The starting design was a 73-residue minibinder against a bacterial flavin reductase.

Target sequence: MKFEKIDPKSVAENSAKLIGSDWMLVCAGDRGGFNMMTASWGAFGFMWNMPAFFVFVRPSRYTYEFMESRDFFTVNILPESRRDALNICGSRSGRDCDKAAAAGLTPEFTENGVYFAEARLVFECRKAYSQMMEAGSFADKTLVEKWYAASDFHKMYVGVVERALAAK

Starting binder: MKSKKERREELFKKAEKFAKKLIEAVEEKVKKKYPNAKVFPFLGDGGLAYVYVNGKLVEFYYLEKGKLKKEKI

Here is the predicted structure of the unmutated complex.
């Protein structure tokens, strides 16, 4: 599988569609061990005068351990034909199985991290900021009741995009 | 006293149980309207169930106080 480096600003797709409809795989780790999960909540934008990805991970997910211990993560957008992989990675825990193998995903190892050969877009992100969401920070308390009744708030990670890749 | 890791694993098991209940309820509810629907769980984003018909997302659902609720697309 071949990728071309692109300017992250050249991504023409609406980020709400990329994330909320196409969904993404959030992956962290290295050749010694990695994990990923499917996410449909997040943002792609611009901060600190740099393109940046905002991803959200619940501490209950196995991927959280990898996000906490690594300086980098990747965001992988798959083609529509591979939505099966997104369903597997969103509905299973890597604690219990090799999700990459189960989903038919091929890891590509770099100096800093792991991305998937089956992706159509890859964003390699260096963690620049993280913050656990808290009930007290919600202006709309109904969101806490609806999505965080068990107090399993997401941790927000903001990664500056160091490299963006598009499948040829 | 349970470790932080053990607490997170317990929370995941609770979320998994919740997702299974949601998928079963949604499959039953949409069966007549969409006999060929595929229903997928979404464990990390709040236990949503996504209903696809012919590759298109048509509805999604969650449980609120034990009742099945439809969220607008």
């Amino acid at each position: 599988m071949k990728f071309e480096k692109i300017d992250p600003k050249s991504v023409a797709e609406n980020s709400a569609k990329l994330i909320g409809s196409d969904w993404m795989l959030v992956c962290a780790g290295d050749r010694g061990g990695f994990n990923m999960m499917t996410a449909s909540w997040g943002a792609f934008g611009f901060m600190w005068n740099m393109p940046a990805f905002f991803v959200f991970v619940r501490p209950s997910r196995y991927t959280y351990e990898f996000m906490e211990s690594r300086d980098f993560f990747t965001v992988n957008i798959l083609p529509e034909s591979r939505r099966d992989a997104l369903n597997i990675c969103g509905s299973r825990s890597g604690r219990d199985c090799d999700k990459a193998a189960a989903a038919g995903l091929t890891p590509e190892f770099t100096e800093n991290g792991v991305y998937f050969a089956e992706a159509r877009l890859v964003f390699e992100c260096r963690k620049a900021y993280s913050q656990m969401m808290e009930a007290g920070s919600f202006a709309d308390k109904t969101l806490v009741e609806k999505w965080y009744a068990a107090s399993d708030f997401h941790k927000m990670y903001v990664g500056v995009v160091e490299r963006a890749l598009a499948a040829k | 006293m349970k470790s932080k890791k053990e607490r997170r694993e317990e929370l995941f098991k609770k979320a998994e149980k919740f997702a299974k209940k949601l998928i079963e309820a949604v499959e039953e509810k949409v069966k007549k309207k969409y006999p060929n629907a595929k229903v997928f769980p979404f464990l990390g984003d709040g236990g949503l169930a996504y209903v696809y018909v012919n590759g298109k997302l048509v509805e999604f659902y969650y449980l609120e106080k034990g009742k099945l609720k439809k969220e607008k697309i």

The binder sat against the target with its first helix and its sheet. From the helix, Arg8 formed a salt bridge with target Glu65. Binder residues 40 to 45, a strand running into a loop, lay along target Trp23, Thr38 to Trp41, Asn87, Gly90 and Ser91, while later strands reached target Trp23, Arg83, Lys146 and Trp147. All structures and all effects on binding were computed, not measured.

## Design 1: F40V

F40V appeared to leave predicted binding about the same. Binder Phe40 had rested on target Asn87, whereas valine only grazed Asn87 and Ser91. Binder Asp45 gained contacts with target Ala39 and the Trp41 backbone, which may have compensated. The starting design remained the incumbent.

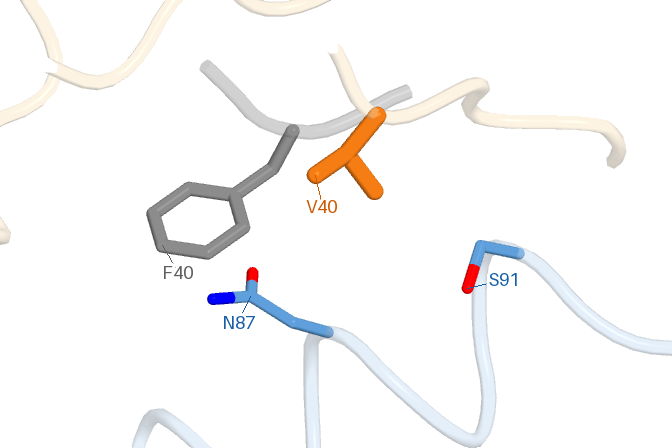
F40V beside target Asn87 and Ser91, with the old side chain gray, the new one orange and target residues blue. In every panel, a dashed line is a polar contact in that particular model; some don't hold up in repeat predictions, and the text doesn't count them.

## Design 2: L11Y and F42Y

With L11Y and F42Y installed, the binder was predicted to be inferior to the incumbent. Binder Leu11 had touched target Ser60, and Phe42 had covered target Trp23 and Thr38 to Ser40. The variant could not be placed reliably, and the pair alone did not show which tyrosine was responsible.

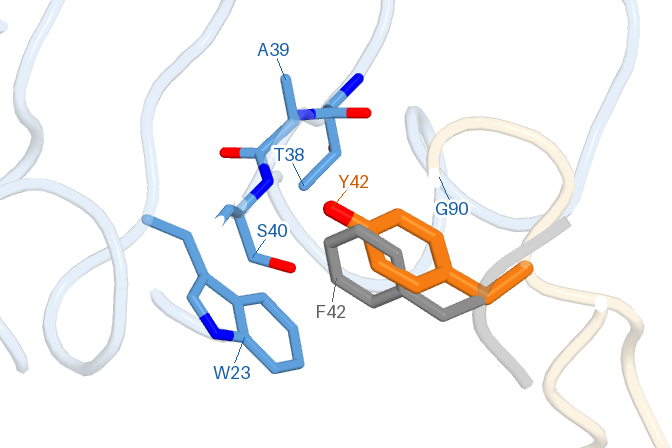
F42Y with target Trp23, Thr38, Ala39, Ser40 and Gly90.

## Design 3: L11Y

L11Y alone worsened modelled binding, so this mutation was harmful even without F42Y. No dependable pose emerged, but the aromatic ring may have been too bulky for leucine's place against target Ser60.

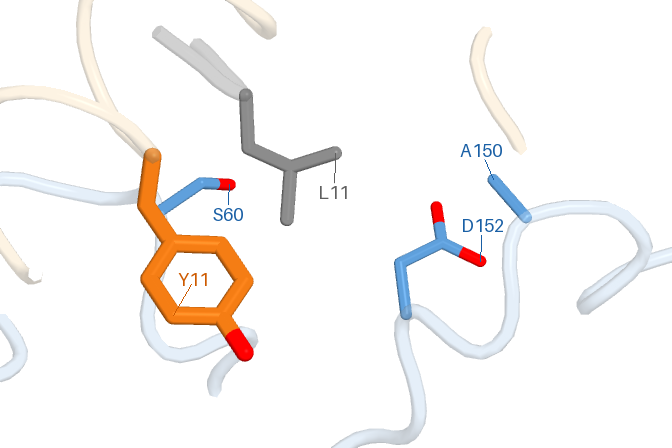
L11Y near target Ser60, Ala150 and Asp152.

## Design 4: F42L

When the binder carried F42L, its predicted affinity rose. The phenylalanine on the first strand had spread across target Trp23, Thr38, Ala39 and Ser40; leucine settled against Thr38 and Gly90. Binder Asp45 also gained contact with target Ala39, suggesting that a smaller aliphatic side chain let the adjoining loop seat better. This design became the incumbent.

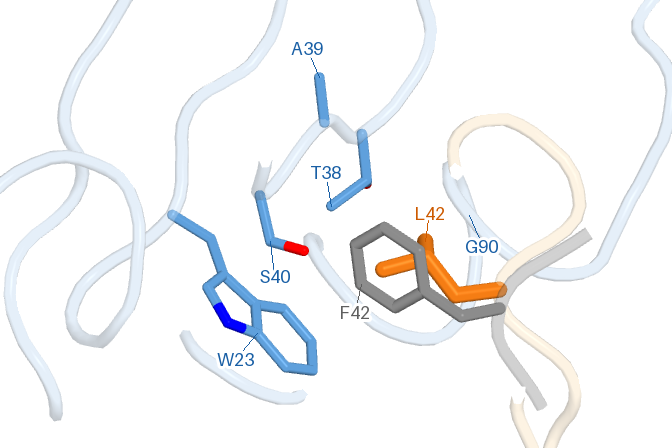
F42L among target Trp23, Thr38, Ala39, Ser40 and Gly90.

## Design 5: L11N

Computed affinity after L11N stood below the incumbent's. Binder Leu11 had lain against target Ser60 and Asp152, and the variant had no trustworthy pose. Since both polar asparagine and larger tyrosine lost ground, this helix position probably suited a medium-sized nonpolar side chain.

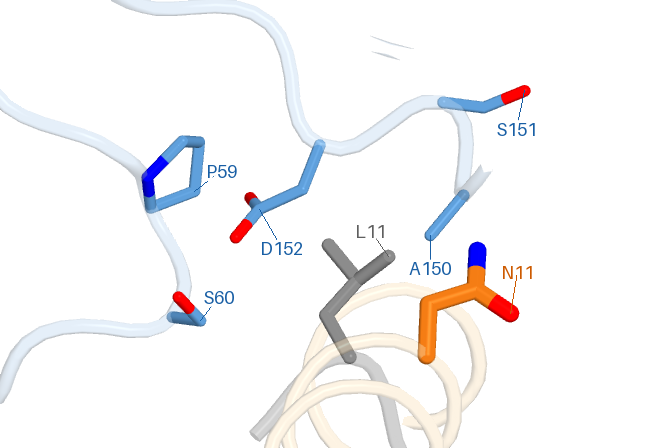
L11N laid onto the earlier design's pose, near target Pro59, Ser60 and Asp152.

## Design 6: R8V

The next mutation, R8V, hurt predicted binding badly. Binder Arg8 had stretched along target Pro59, Tyr64 and Glu65, pairing with the glutamate despite the nearby positive charge of target Arg95. The variant's placement was uncertain, but a short, neutral valine could presumably supply neither the reach nor the polar interactions.

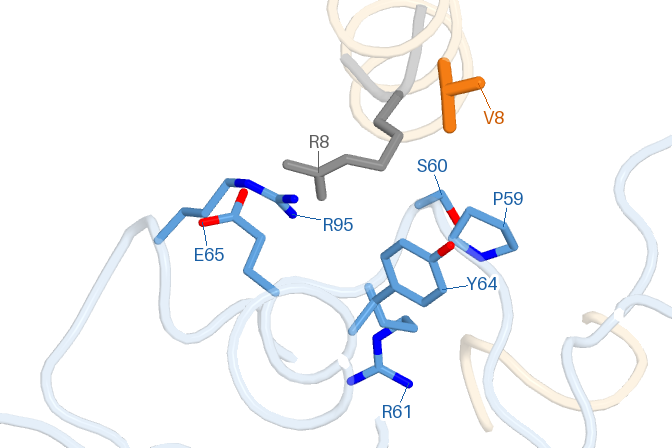
R8V with target Pro59, Tyr64, Glu65 and Arg95.

## Design 7: L43S

L43S appeared to make little difference to computed binding, and was not kept. Serine gave up the binder leucine's packing against target Arg61 and Ser91 but preserved the main-chain hydrogen bond to target Gly90. That side-chain packing therefore seemed dispensable in this background.

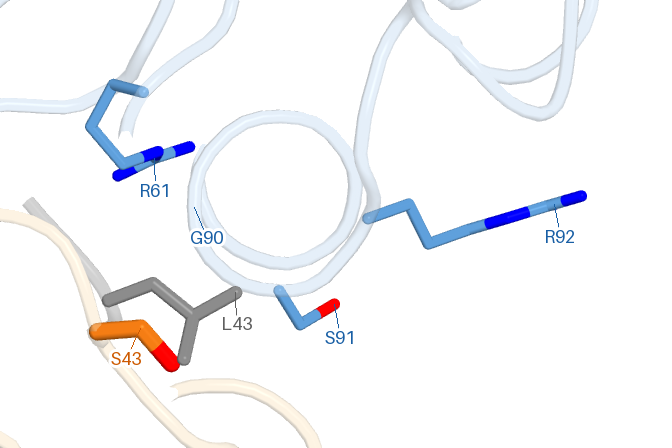
L43S beside target Arg61, Gly90, Ser91 and Arg92.

## Design 8: R8H and L11Y

With R8H and L11Y in place, the binder was expected to be far inferior. The mutations replaced the helix side chains that had met target Pro59, Ser60, Tyr64, Glu65 and Asp152, and no reliable pose remained. The drop exceeded that for L11Y alone, hinting at a cost from histidine, although the backgrounds differed.

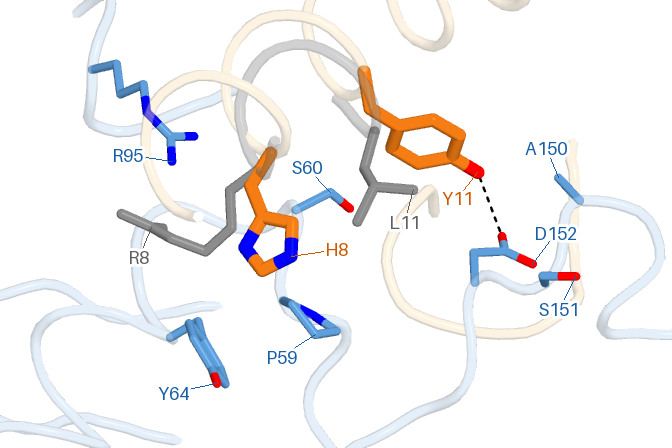
R8H and L11Y near target Pro59, Ser60, Tyr64 and Asp152.

## Design 9: R8L

R8L weakened predicted binding, again without a well-defined pose. Leucine could not reproduce the binder arginine's pairing with target Glu65. The loss was smaller than with valine, perhaps because leucine reaches farther and is more comfortable in a helix.

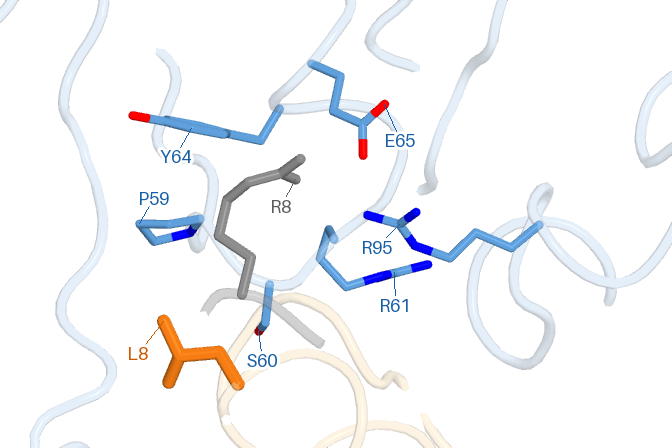
R8L with target Pro59, Tyr64, Glu65 and Arg95.

## Design 10: F12E and Y50H

Once the binder carried F12E and Y50H, its modelled affinity rose, and both mutations entered the incumbent. Binder Phe12 had touched target Ser93. Glutamate instead lay against target Arg61, Tyr62 and Arg95, making a hydrogen bond to that tyrosine's backbone and a salt bridge with Arg95, though it also approached the negative Glu65. Binder His50 kept its predecessor's contact with target Trp23.

Elsewhere, binder Arg8 lost its salt bridge to target Glu65, and binder Tyr52 lost a hydrogen bond to target Asn87. The new charge pair was a plausible source of the gain, but neither mutation was tested alone.

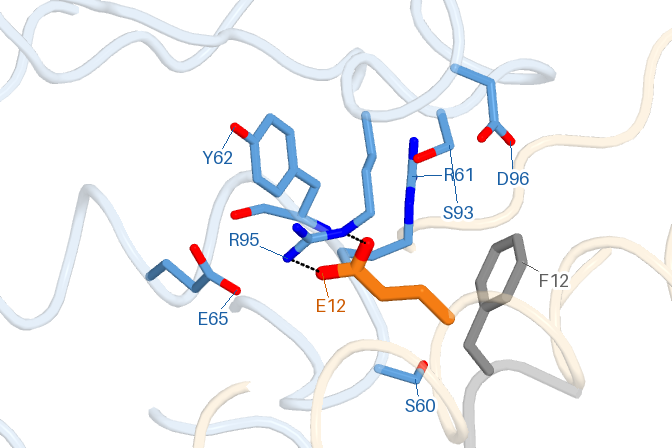
F12E among target Arg61, Tyr62, Glu65, Ser93 and Arg95.

## Design 11: R8I and D45N

Predicted affinity after R8I and D45N fell far below the incumbent's. Binder Ile8 retained target Tyr64 but lost Pro59 and Glu65. In the binder loop, Asn45 still touched target Trp41 and hydrogen-bonded to Ser40, but lacked aspartate's bonds to the Ser40 backbone and to Arg58. Either set of losses could have driven the result.

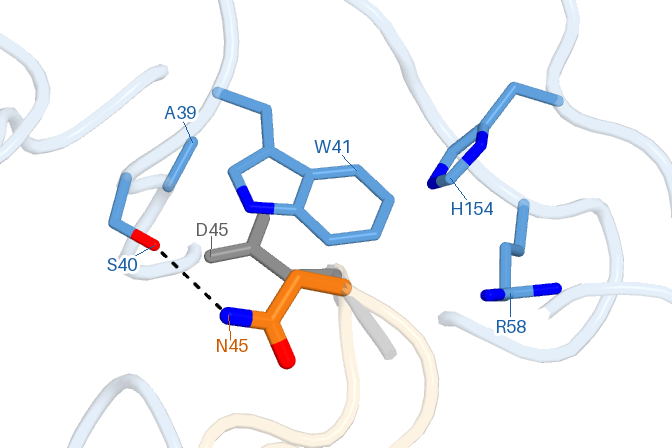
D45N with target Ala39, Ser40, Trp41, Arg58 and His154.

## Design 12: L42I

Next came L42I, which helped computed binding and was carried forward. Binder Leu42 had by then been touching target Trp23, Thr38 and Gly90; isoleucine kept only Trp23 and Thr38. The contacts did not explain the gain, though isoleucine's beta-branched shape generally suits a strand.

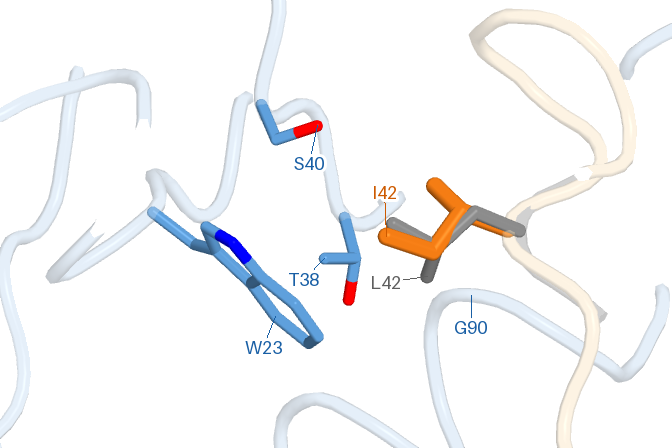
L42I beside target Trp23, Thr38, Ser40 and Gly90.

## Design 13: L43T

L43T appeared to impair predicted binding severely. Threonine kept the main-chain bond to target Gly90 and traded leucine's packing on target Arg61 and Ser91 for hydrogen bonds to Arg61 and the Gly90 backbone. Because serine had been tolerated, lost packing alone was an unlikely explanation. Beta branching may have strained the binder loop, or the intervening mutations may have changed its needs.

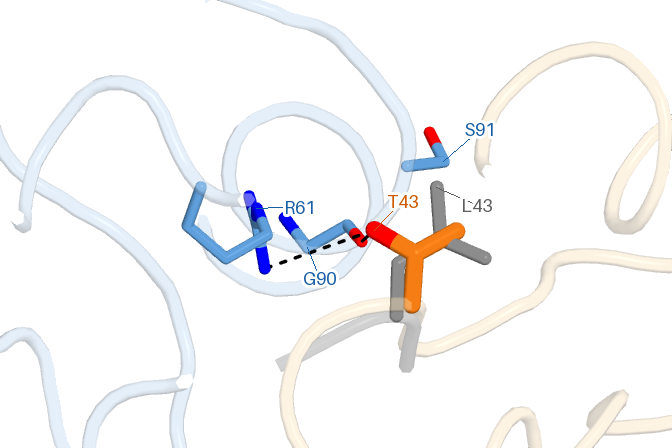
L43T with target Arg61, Gly90 and Ser91.

## Design 14: D45L

With D45L installed, the binder was modelled as much weaker. Binder Asp45 had nestled against target Ala39 to Trp41, hydrogen-bonding to Ser40 and, through its own backbone, to Arg58 and His154. Leucine kept only the Trp41 contact and the pose shifted, bringing binder Glu9 near target Glu65 and Arg95 and pairing binder Glu12 with target Arg61. The aspartate's polar network had probably anchored the loop.

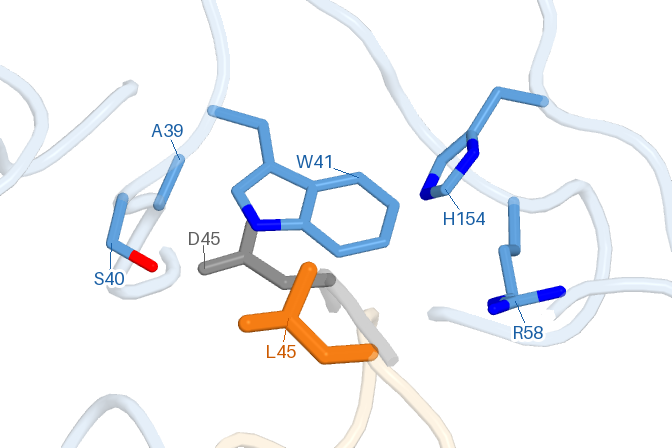
D45L among target Ala39, Ser40, Trp41, Arg58 and His154.

## Design 15: E16K

E16K improved predicted binding and joined the incumbent. On the binder helix, Glu16 had sat close to the similarly charged target Asp96, whereas lysine formed a salt bridge with it. The gain most likely came from turning a repulsion into an attraction.

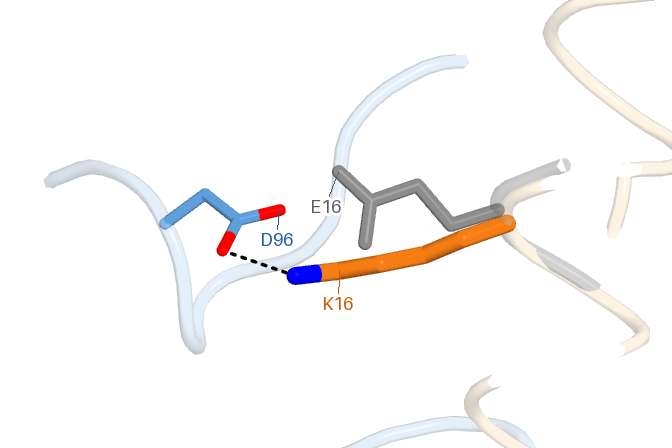
E16K beside target Asp96.

## Design 16: D45P and K65R

When the binder carried D45P and K65R, its expected affinity fell steeply, and it could not be positioned with confidence. Proline lacks the carboxylate that binder Asp45 had offered target Ser40, and it restricts the backbone. Binder Lys65, in a loop, had made no lasting target contact, so D45P was the likelier cause, though it was not isolated.

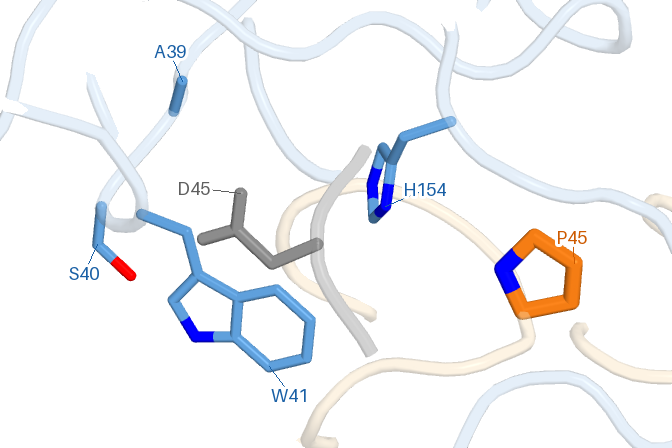
D45P laid onto the earlier design's pose, with target Ala39, Ser40, Trp41 and His154.

## Design 17: F40L

Computed affinity after F40L stood far below the incumbent's. Binder Phe40 had spanned target Asn87 and Ser91, while leucine reached only Asn87; binder Glu12 also gained packing against target Arg95. These modest changes did not account for so large a drop, especially as valine had been tolerated earlier. The ring may have mattered more in this background, or valine may have suited the strand better than leucine.

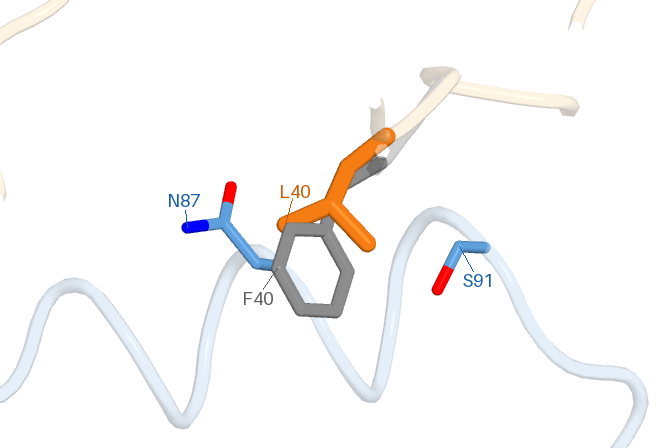
F40L near target Asn87 and Ser91.

## The final design

The best design was design 15, which carried F12E, E16K, F42I and Y50H relative to the start. It was predicted to bind far better than the starting design, and its interface was modelled with confidence.

Final binder: MKSKKERREELEKKAKKFAKKLIEAVEEKVKKKYPNAKVFPILGDGGLAHVYVNGKLVEFYYLEKGKLKKEKI

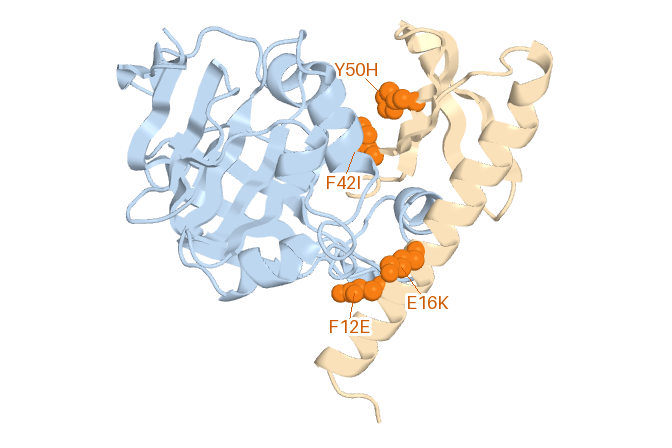
The whole final complex, with the target pale blue, the binder pale orange and side chains that differ from the start as orange spheres.

## What the target wants

On the binder helix, the predictions favored charges matched to the target: Arg8 along target Pro59, Tyr64 and Glu65, and Lys16 opposite target Asp96. Glu12, paired with target Arg95, was supported only together with His50, which rested on target Trp23. Binder position 11 did best as leucine against target Ser60 and Asp152.

On the binder's first strand and loop, they favored Phe40 over target Asn87 and Ser91, and an aliphatic residue at 42, preferably isoleucine, against target Trp23 and Thr38. Binder Leu43 held target Gly90 through its backbone, and Asp45 supplied the hydrogen bonds to target Ser40.

The predictions argued against short nonpolar residues at binder position 8, tyrosine or asparagine at 11, a negative charge at 16, leucine at 40, threonine at 43 and replacement of Asp45. Val40 and Ser43 were tolerated in earlier backgrounds, but neither offered a predicted gain.